# Substitutions at a Nanobody Interface with an ETS Domain

The target is an ETS domain-containing protein from Protostomia.

Target sequence: IDVNISLWQFLLELLMSETRKDLLDWTDAKGEFKLIKAEEVAKLWGIRKNKPKMNYDKLSRALRYYYDRNIMKKVPGKKFSYQFVN

Starting design, a nanobody (both chains are numbered sequentially as shown): QVQLQESGGGLVQAGGSLRLSCAASGGTGTLYASGWFRQAPGKEREFVAASIASTGTTYYADSVRGRFTISRDNAKNTVYLEMNSLKPEDTAVYYCAAIYEIPVPGGRTRVIMFWGQGTQVTVSS

The two are predicted to dock like this:
């Protein structure tokens, strides 16, 4: 188990595995995904990193760091939707 | 910049096989993952298969598990999708995607997802 996994890697591996399509899944646009149950995704991330107080507010702030790194962007006008940068 | 080019699509009868290729060129980063997506007319794009470069771990959509195989030839910078037991429901434009980590100044990395232009697969009954 990779305890140094970053948030973007964690999300990507969940998306590729399709084990939790009830919580997050790809959409129509290239590289776009939606957090269907955003708080439950945050709880899974908290478990993975041993941070029991993790919630969507904190997770979404961490995703904002990725905008500066050109890893992801928030999809305008779509709730809980993000896109890997191309 | 990395460019991806799919090939190998075409018309095939149900039960048949095709092998798609996706050749990567022009990049300087480290490959993290490769994958295939597909989109049929009037439907949402869906995930098909992926592999993680460092571990070789593969993932498949339930609809293709057991029939499709993703593989990679690192010497050719090419990812393949071997499609067996094809069904009319597999008819779609197939897109390859690859995720690279590219070093940037300051000890950070940039992660970029590249896409090919797509190749048509048509499965007739």
């Amino acid at each position: 188990i990779d305890v140094n996994i970053s948030l973007w890697q964690f999300l990507l591996e969940l998306l590729m595995s399709e084990t939790r399509k009830d919580l997050l899944d790809w959409t129509d646009a290239k590289g776009e995904f939606k957090l269907i149950k955003a708080e439950e995704v945050a709880k899974l991330w908290g478990i993975r990193k041993n941070k029991p107080k993790m919630n969507y507010d904190k997770l979404s702030r961490a995703l904002r760091y990725y905008y500066d790194r050109n890893i992801m962007k928030k999809v305008p006008g779509k709730k809980f939707s993000y896109q890997f940068v191309n | 910049q990395v460019q991806l080019q799919e090939s190998g699509g075409g018309l095939v009868q149900a039960g048949g096989s095709l092998r798609l290729s996706c050749a990567a060129s022009g990049g300087t980063g480290t490959l993290y993952a490769s994958g295939w997506f597909r989109q049929a007319p009037g439907k949402e794009r869906e995930f098909v298969a992926a592999s993680i470069a460092s571990t070789g771990t593969t993932y498949y959509a339930d609809s293709v598990r057991g029939r499709f195989t993703i593989s990679r030839d690192n010497a050719k910078n090419t990812v393949y999708l071997e499609m067996n037991s094809l069904k009319p429901e597999d008819t779609a434009v197939y897109y390859c995607a690859a995720i690279y980590e590219i070093p940037v100044p300051g000890g950070r990395t940039r992660v970029i997802m590249f896409w090919g232009q797509g190749t048509q697969v048509t499965v007739s009954s």

No laboratory binding measurements inform this document; every structure and every effect described is a computed prediction.

## 1. R110D + I112L

Both substitutions fall in CDR3 of the starting design, which is the first working design. The binder's Arg110 packs against the target's Asn70, and its Ile112 only grazes the target's Val85 and Asn86. If we make R110D + I112L, do we lose predicted affinity?

Result: No, we gain it, and the predicted gain is large. The pair is carried forward. Asp110 still packs on Asn70, Leu112 now packs on Val85, and the binder's Val111 gains a backbone-to-backbone hydrogen bond with Asn70. Replacing a positive charge with a negative one near the target's Arg69 may help, but this variant cannot divide the credit between its two substitutions.

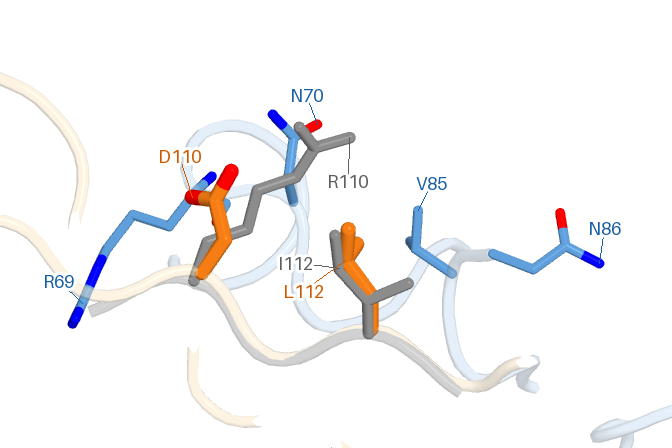
R110D and I112L in close-up, with the old side chains gray, the new ones orange, and the target's Arg69, Asn70, Val85 and Asn86 blue. Dashes in these pictures mark polar contacts in a single prediction; the description keeps to bonds found in a majority of the models.

## 2. Y32R + R108Y

Tyr32, in CDR1, packs on the target's Trp8, Gln9 and Leu12. Arg108, in CDR3, sits near the target's Arg69, like charge facing like. True or false: with Y32R + R108Y, the binder is no longer predicted to bind the target as well as the working design.

Result: True; it is predicted to bind much less well, and the working design stays as it was. The model finds no dependable placement for this variant, so there are no new contacts to read. A likely contributor is the loss of the aromatic ring at position 32, though the two substitutions are not separated here.

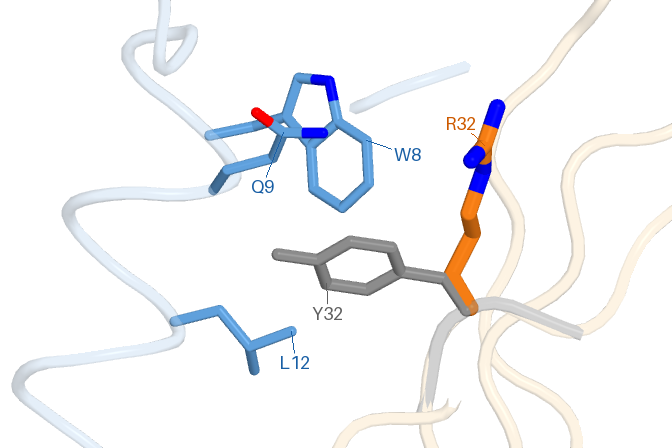
Y32R laid onto the earlier design's pose, with the target's Trp8, Gln9 and Leu12.

## 3. Y59E + I99A

Tyr59, in CDR2, packs on the target's Met16 and Ser17. Ile99, in CDR3, packs on Trp8, Leu12 and Phe84 of the target. If Y59E + I99A went into the binder, would the modelled complex be more or less stable?

Result: Less stable, by a large predicted margin; neither substitution is kept. Again the model cannot place the variant with confidence. Glutamate offers a charge where Met16 offers an apolar surface, and alanine leaves little side chain to fill the space of Ile99. Either loss could be responsible.

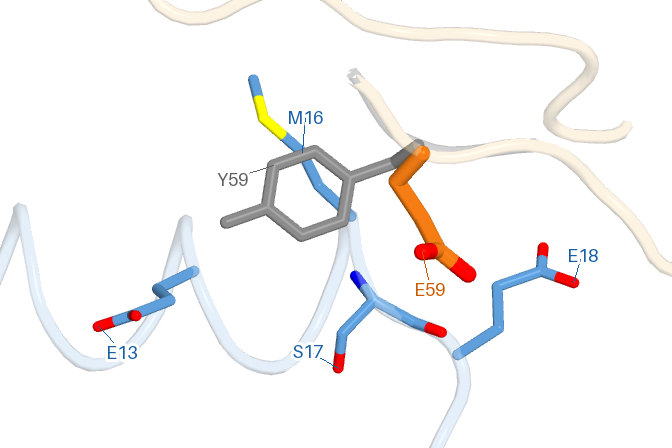
Y59E laid onto the earlier design's pose, with the target's Glu13, Met16, Ser17 and Glu18.

## 4. Y32F

This substitution removes only the hydroxyl group of Tyr32, whose side chain packs on the target's Trp8, Gln9 and Leu12. Is Y32F expected to be affinity-enhancing or affinity-reducing?

Result: Expected to be reducing, so Tyr32 remains. Phe32 keeps all three of its target contacts, but changes appear elsewhere: the binder's Ile99 loses its packing on Trp8 and Phe84, and Val111 loses its backbone hydrogen bond with Asn70. The hydroxyl seems to matter, yet the working design shows no hydrogen bond from Tyr32 at this stage, so the contacts do not fully explain why.

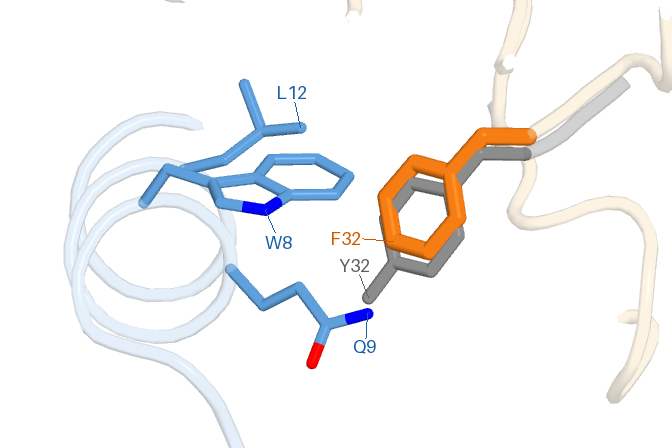
Y32F in close-up, with the target's Trp8, Gln9 and Leu12.

## 5. Y32Q

The same tyrosine, with the same three target contacts, is now exchanged for a polar side chain without a ring. If we make Y32Q, do we lose predicted affinity?

Result: Yes, predicted affinity falls steeply, and the substitution is dropped. Gln32 touches only Trp8. The binder's Ile99 and Glu101 also lose their packing on Trp8, and Arg45 loses its backbone hydrogen bond to the target's Asp28. Glutamine probably cannot replace the broad, aromatic contact that tyrosine makes with this patch.

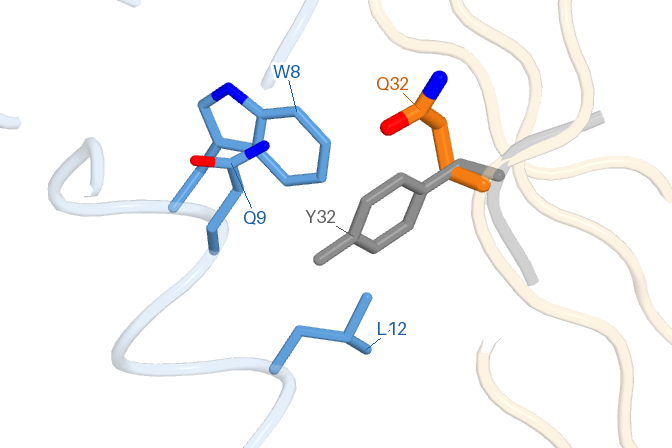
Y32Q in close-up, with the target's Trp8, Gln9 and Leu12.

## 6. Y32K

Here Tyr32, still packed on Trp8, Gln9 and Leu12 of the target, gives way to a long, positively charged side chain. True or false: with Y32K, the binder is no longer predicted to bind the target as well as the working design.

Result: True; the predicted loss is large, and Tyr32 stays. No reliable pose emerges, so the new contacts are unknown. The target's Glu13 lies close to this site, but an opposite charge nearby evidently does not compensate in the model. Loss of the aromatic ring is the likelier cause.

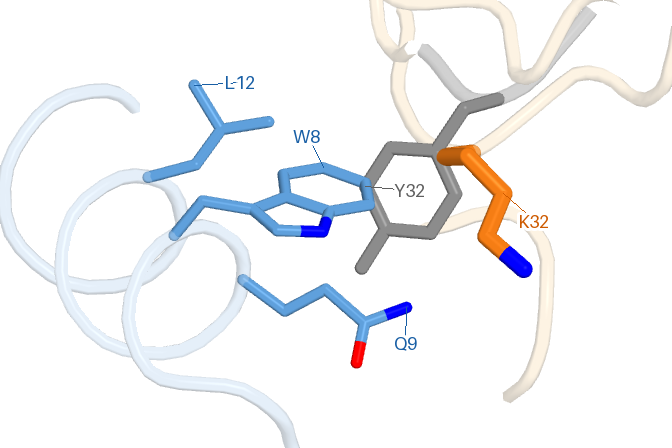
Y32K in close-up, with the target's Trp8, Gln9 and Leu12.

## 7. Y59L

Tyr59 packs on the target's Met16 and Ser17. Leucine is also hydrophobic, but has neither ring nor hydroxyl. If Y59L went into the binder, would the modelled complex be more or less stable?

Result: Less stable, and markedly so by prediction; the working design is unchanged. The model gives no trustworthy arrangement for Leu59. Hydrophobic character alone appears insufficient here, perhaps because leucine lacks tyrosine's size and polar end.

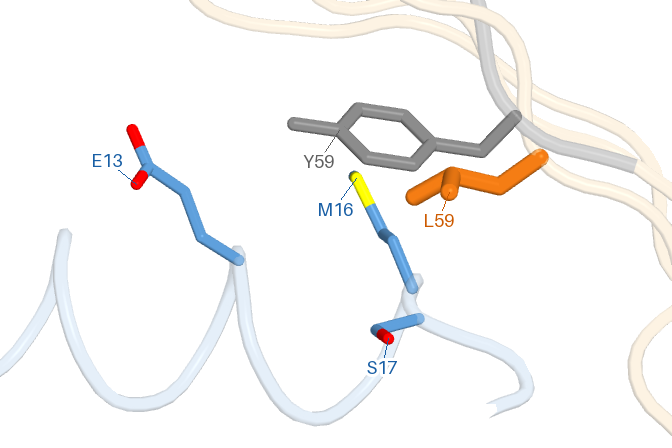
Y59L in close-up, with the target's Glu13, Met16 and Ser17.

## 8. R108Y + L112K

In CDR3, Arg108 lies near the like-charged Arg69 of the target, while Leu112 packs on the target's Val85. Is R108Y + L112K expected to be affinity-enhancing or affinity-reducing?

Result: Expected to be neither; the prediction is about level, and the pair is not carried forward. Tyr108 packs on Arg69, and Lys112 reaches Val85 and Asn86. Against that, Asp110 loses its packing on Asn70 and Val111 its backbone hydrogen bond there. Gains and losses may roughly cancel, though the effect of each substitution alone remains unknown.

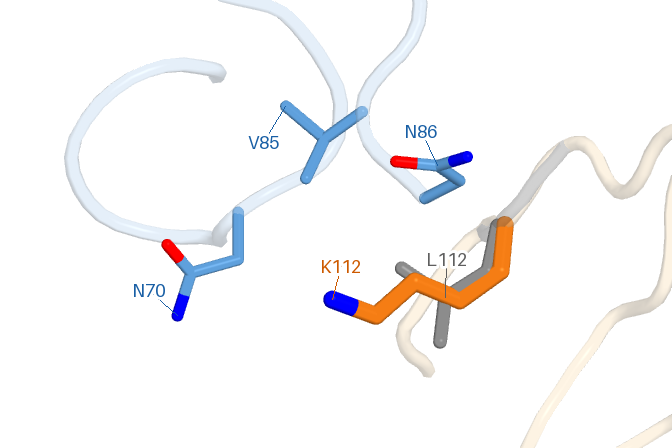
L112K in close-up, with the target's Asn70, Val85 and Asn86.

## 9. L112I

Leu112 packs on the target's Val85. This substitution restores the isoleucine of the starting design while leaving Asp110 in place. If we make L112I, do we lose predicted affinity?

Result: No, we gain it, and L112I is carried forward. Ile112 packs on both Val85 and Asn86, a slightly wider contact that may explain the improvement. The working design now differs from the start only by R110D. Because undoing I112L helps, the earlier gain from the pair most likely came from R110D.

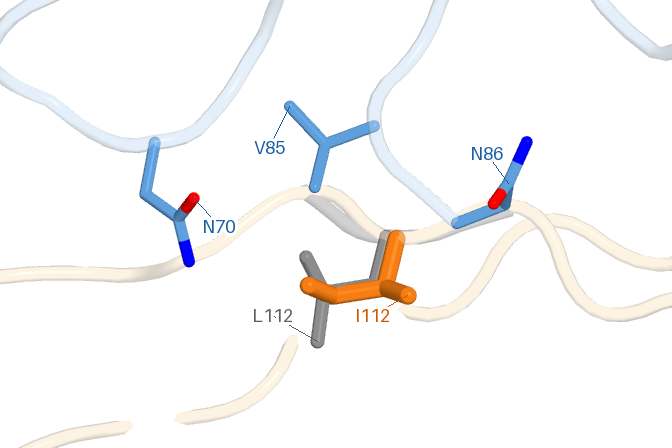
L112I in close-up, with the target's Asn70, Val85 and Asn86.

## 10. Y59V + R108L

Tyr59 packs on Met16 and Ser17 of the target, and Arg108 lightly touches Asp68 and Arg69. True or false: with Y59V + R108L, the binder is no longer predicted to bind the target as well as the working design.

Result: True, it is predicted to bind less well, and both substitutions are dropped. Val59 still reaches Met16 and Ser17, Leu108 only brushes Arg69, and the binder's Met113 gains packing on the target's Trp26. Valine's smaller surface may account for some of the loss, but the variant does not isolate it.

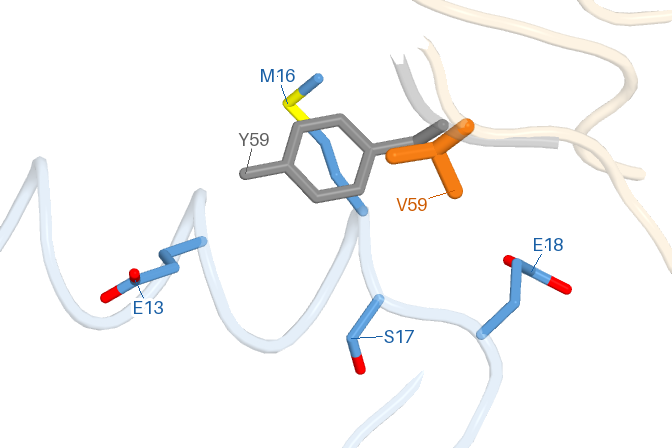
Y59V in close-up, with the target's Glu13, Met16, Ser17 and Glu18.

## 11. A50K

Ala50, in CDR2, packs its small side chain on the target's Met16. If A50K went into the binder, would the modelled complex be more or less stable?

Result: Less stable, with a large predicted drop; Ala50 stays. The model no longer settles on a dependable pose. The likely problem is bulk, made worse by placing a charge beside apolar Met16.

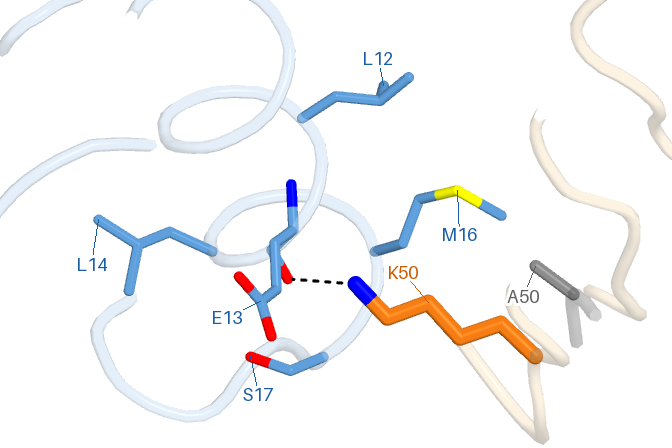
A50K in close-up, with the target's Leu12, Glu13, Leu14, Met16 and Ser17.

## 12. A50L + V111Y

Ala50 packs on the target's Met16, and Val111, in CDR3, packs on Trp8 and Ile71. Both would become larger. Is A50L + V111Y expected to be affinity-enhancing or affinity-reducing?

Result: Expected to be strongly reducing; the working design stands. With no confident placement, there are no contacts to compare. Crowding at one or both positions is a reasonable inference, but the damage cannot be assigned to either.

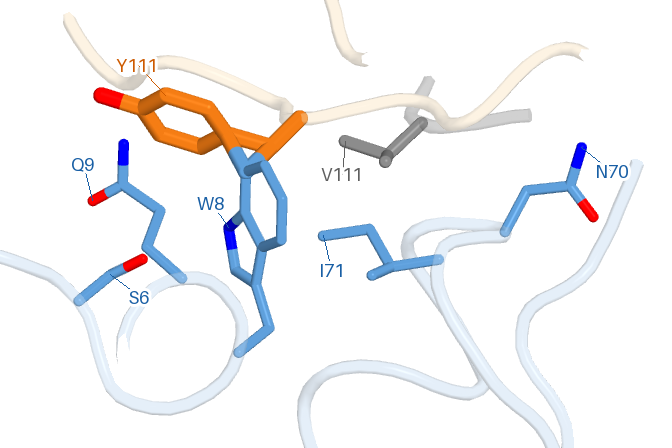
V111Y in close-up, with the target's Ser6, Trp8, Gln9, Asn70 and Ile71.

## 13. I112N

Ile112 packs on the target's Val85 and Asn86. Asparagine exchanges that hydrophobic side chain for a polar one. If we make I112N, do we lose predicted affinity?

Result: No, predicted affinity is about the same, and Ile112 is retained. The side chain of Asn112 makes a hydrogen bond to the backbone of Val85, and Met113 gains packing on Trp26. The new polar contact plausibly offsets the lost hydrophobic packing.

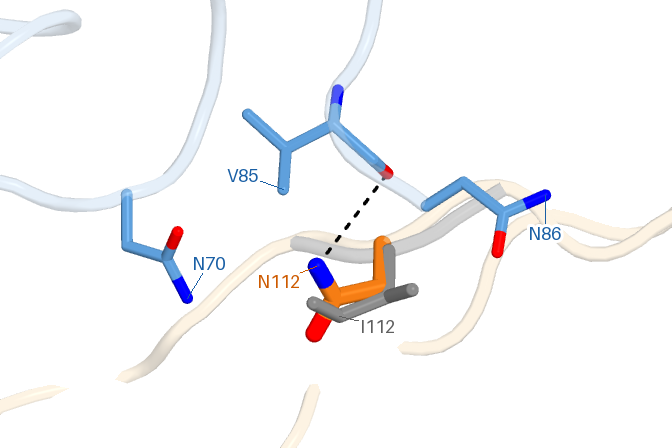
I112N in close-up, with the target's Asn70, Val85 and Asn86.

## 14. A50R + M113R

Ala50 packs on the target's Met16. Met113, in CDR3, packs on Phe84 and shares a backbone-to-backbone hydrogen bond with Val85. True or false: with A50R + M113R, the binder is no longer predicted to bind the target as well as the working design.

Result: True; it is predicted to bind far less well, and neither arginine is kept. The model offers no reliable pose. Large charged side chains suit neither apolar contact, but the pair leaves their separate effects open.

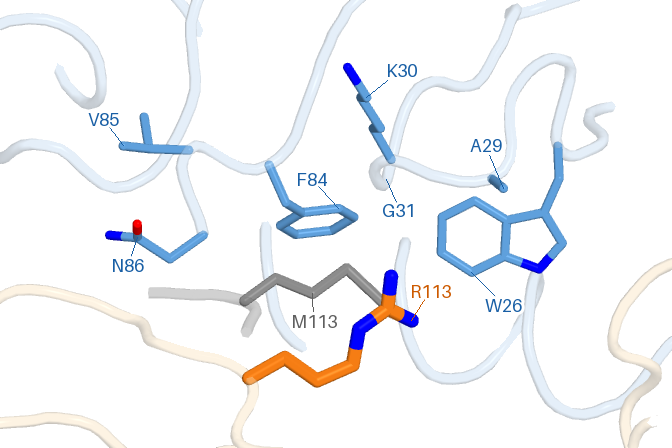
M113R in close-up, with the target's Trp26, Ala29, Lys30, Gly31, Phe84, Val85 and Asn86.

## 15. Y32L

Tyr32 packs on Trp8, Gln9 and Leu12 of the target; leucine would keep a hydrophobic side chain but no ring. If Y32L went into the binder, would the modelled complex be more or less stable?

Result: Less stable, by a wide predicted margin, so Tyr32 remains. No dependable placement is found. Hydrophobicity by itself does not seem to satisfy this patch, which points again to the aromatic ring.

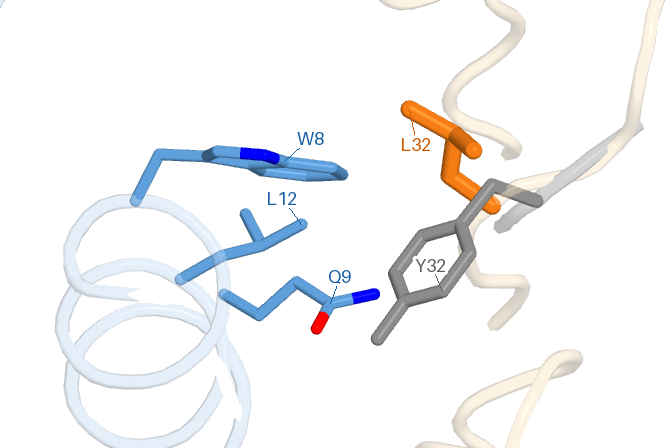
Y32L in close-up, with the target's Trp8, Gln9 and Leu12.

## 16. A50R

This variant tests one arginine alone, at Ala50, which packs on the target's Met16. Is A50R expected to be affinity-enhancing or affinity-reducing?

Result: Expected to be reducing, and severely; Ala50 stays. The pose is again unreliable. A50R is therefore enough to spoil the prediction without M113R, whose own effect stays unknown. Size and charge are both plausible reasons.

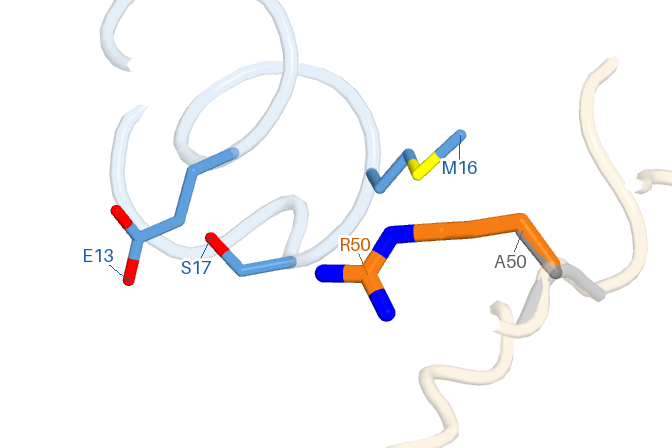
A50R laid onto the earlier design's pose, with the target's Glu13, Met16 and Ser17.

## 17. Y59N

Tyr59 packs on the target's Met16 and Ser17. Asparagine is polar and much smaller. If we make Y59N, do we lose predicted affinity?

Result: Yes, a large loss is predicted, and the substitution is dropped. Asn59 touches Ser17 but no longer Met16. Met113 gains packing on Trp26, which does not rescue the variant. The short side chain probably gives up too much of the hydrophobic contact.

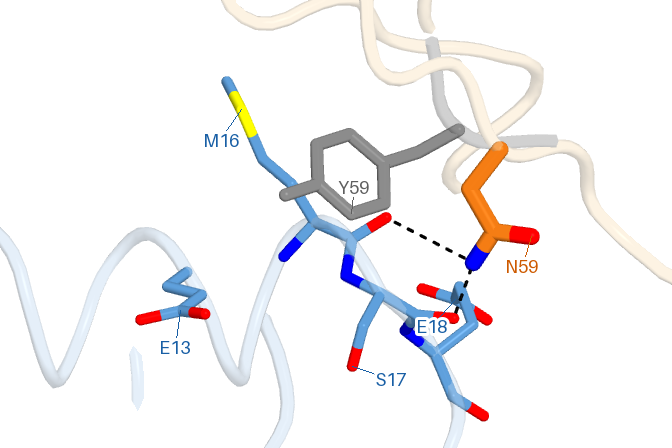
Y59N in close-up, with the target's Glu13, Met16, Ser17 and Glu18.

## 18. A50G

Ala50 packs on the target's Met16. Glycine removes even its methyl group. True or false: with A50G, the binder is no longer predicted to bind the target as well as the working design.

Result: False; it is predicted to bind much better, and A50G is carried forward. Gly50 itself makes only slight contact with Met16. Around it, the binder's Tyr32 gains a hydrogen bond to Glu13, Ile52 packs on Glu13, and Met113 packs on Trp26. Relieving a tight spot may let these neighbors settle closer to the target.

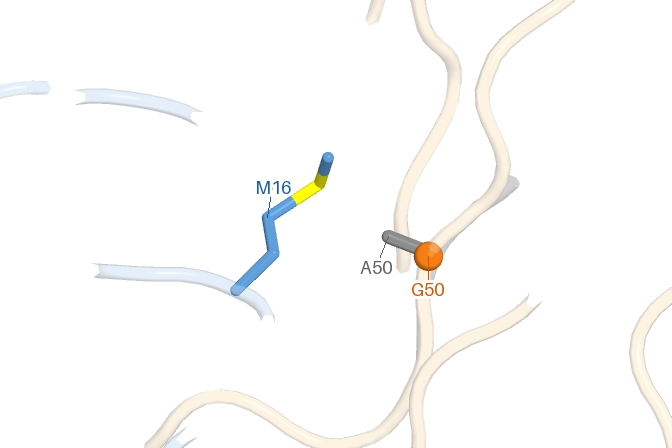
A50G in close-up, with the target's Met16.

## 19. Y59Q

In the working design, now with Gly50, Tyr59 packs on the target's Met16 and Ser17. If Y59Q went into the binder, would the modelled complex be more or less stable?

Result: Less stable by prediction, so Tyr59 is retained. Gln59 keeps Met16 but loses Ser17. Several neighboring contacts go too: Tyr32's hydrogen bond to Glu13, Ile52's packing on Glu13, and Phe47's packing on Glu18. The binder's Asp62 also comes near Glu18, like charge to like. Glutamine's lack of a ring probably weakens the local packing.

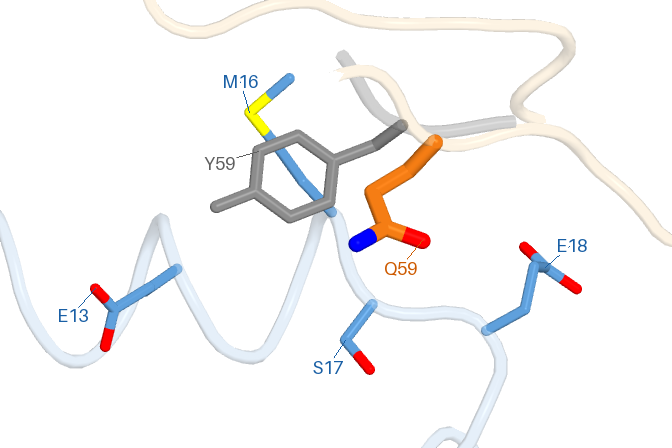
Y59Q in close-up, with the target's Glu13, Met16, Ser17 and Glu18.

## The best design

The best predicted design is the start with two substitutions, A50G + R110D. It is predicted to be far better than the start.

Final sequence: QVQLQESGGGLVQAGGSLRLSCAASGGTGTLYASGWFRQAPGKEREFVAGSIASTGTTYYADSVRGRFTISRDNAKNTVYLEMNSLKPEDTAVYYCAAIYEIPVPGGRTDVIMFWGQGTQVTVSS

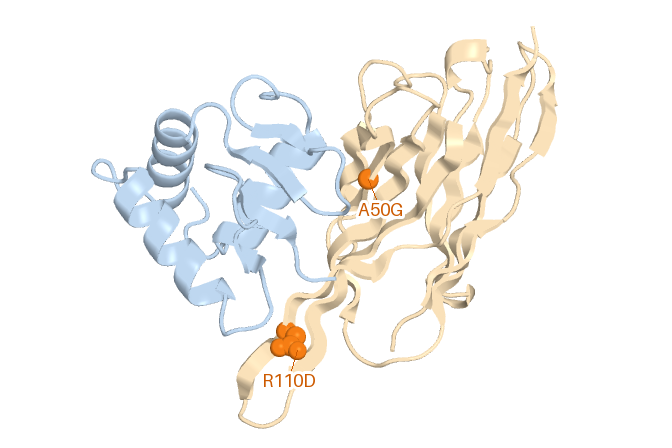
The whole final complex, with the target pale blue, the binder pale orange, and the side chains that differ from the start shown as orange spheres.

## What this target wants from a binder

The predictions favor tyrosine at position 32, where it meets the target's Trp8, Gln9 and Leu12. Phenylalanine keeps the packing but still loses ground, while glutamine, lysine and leucine fare much worse. Position 59 also favors tyrosine, against Met16 and Ser17; leucine, asparagine and glutamine all weaken the prediction, and variants containing valine or glutamate do too, though those came with other substitutions.

Position 50 calls for the smallest possible residue beside Met16. Glycine is favored over alanine, and lysine or arginine should be avoided; leucine is doubtful, having been tried only alongside V111Y. At position 110, aspartate near Asn70 is favored over arginine, an inference from R110D + I112L followed by L112I. Position 112 is more forgiving: isoleucine is favored over leucine, and asparagine does about as well as isoleucine.

Ile99, Val111 and Met113 supply hydrophobic contacts in the final model, to Trp8, Leu12, Trp26, Ile71 and Phe84. Keeping them is the cautious choice, since every variant that altered one fared much worse, but each was changed only with a partner. Overall, the predictions favor aromatic side chains at 32 and 59, minimal bulk at 50, and a negative rather than positive charge at 110.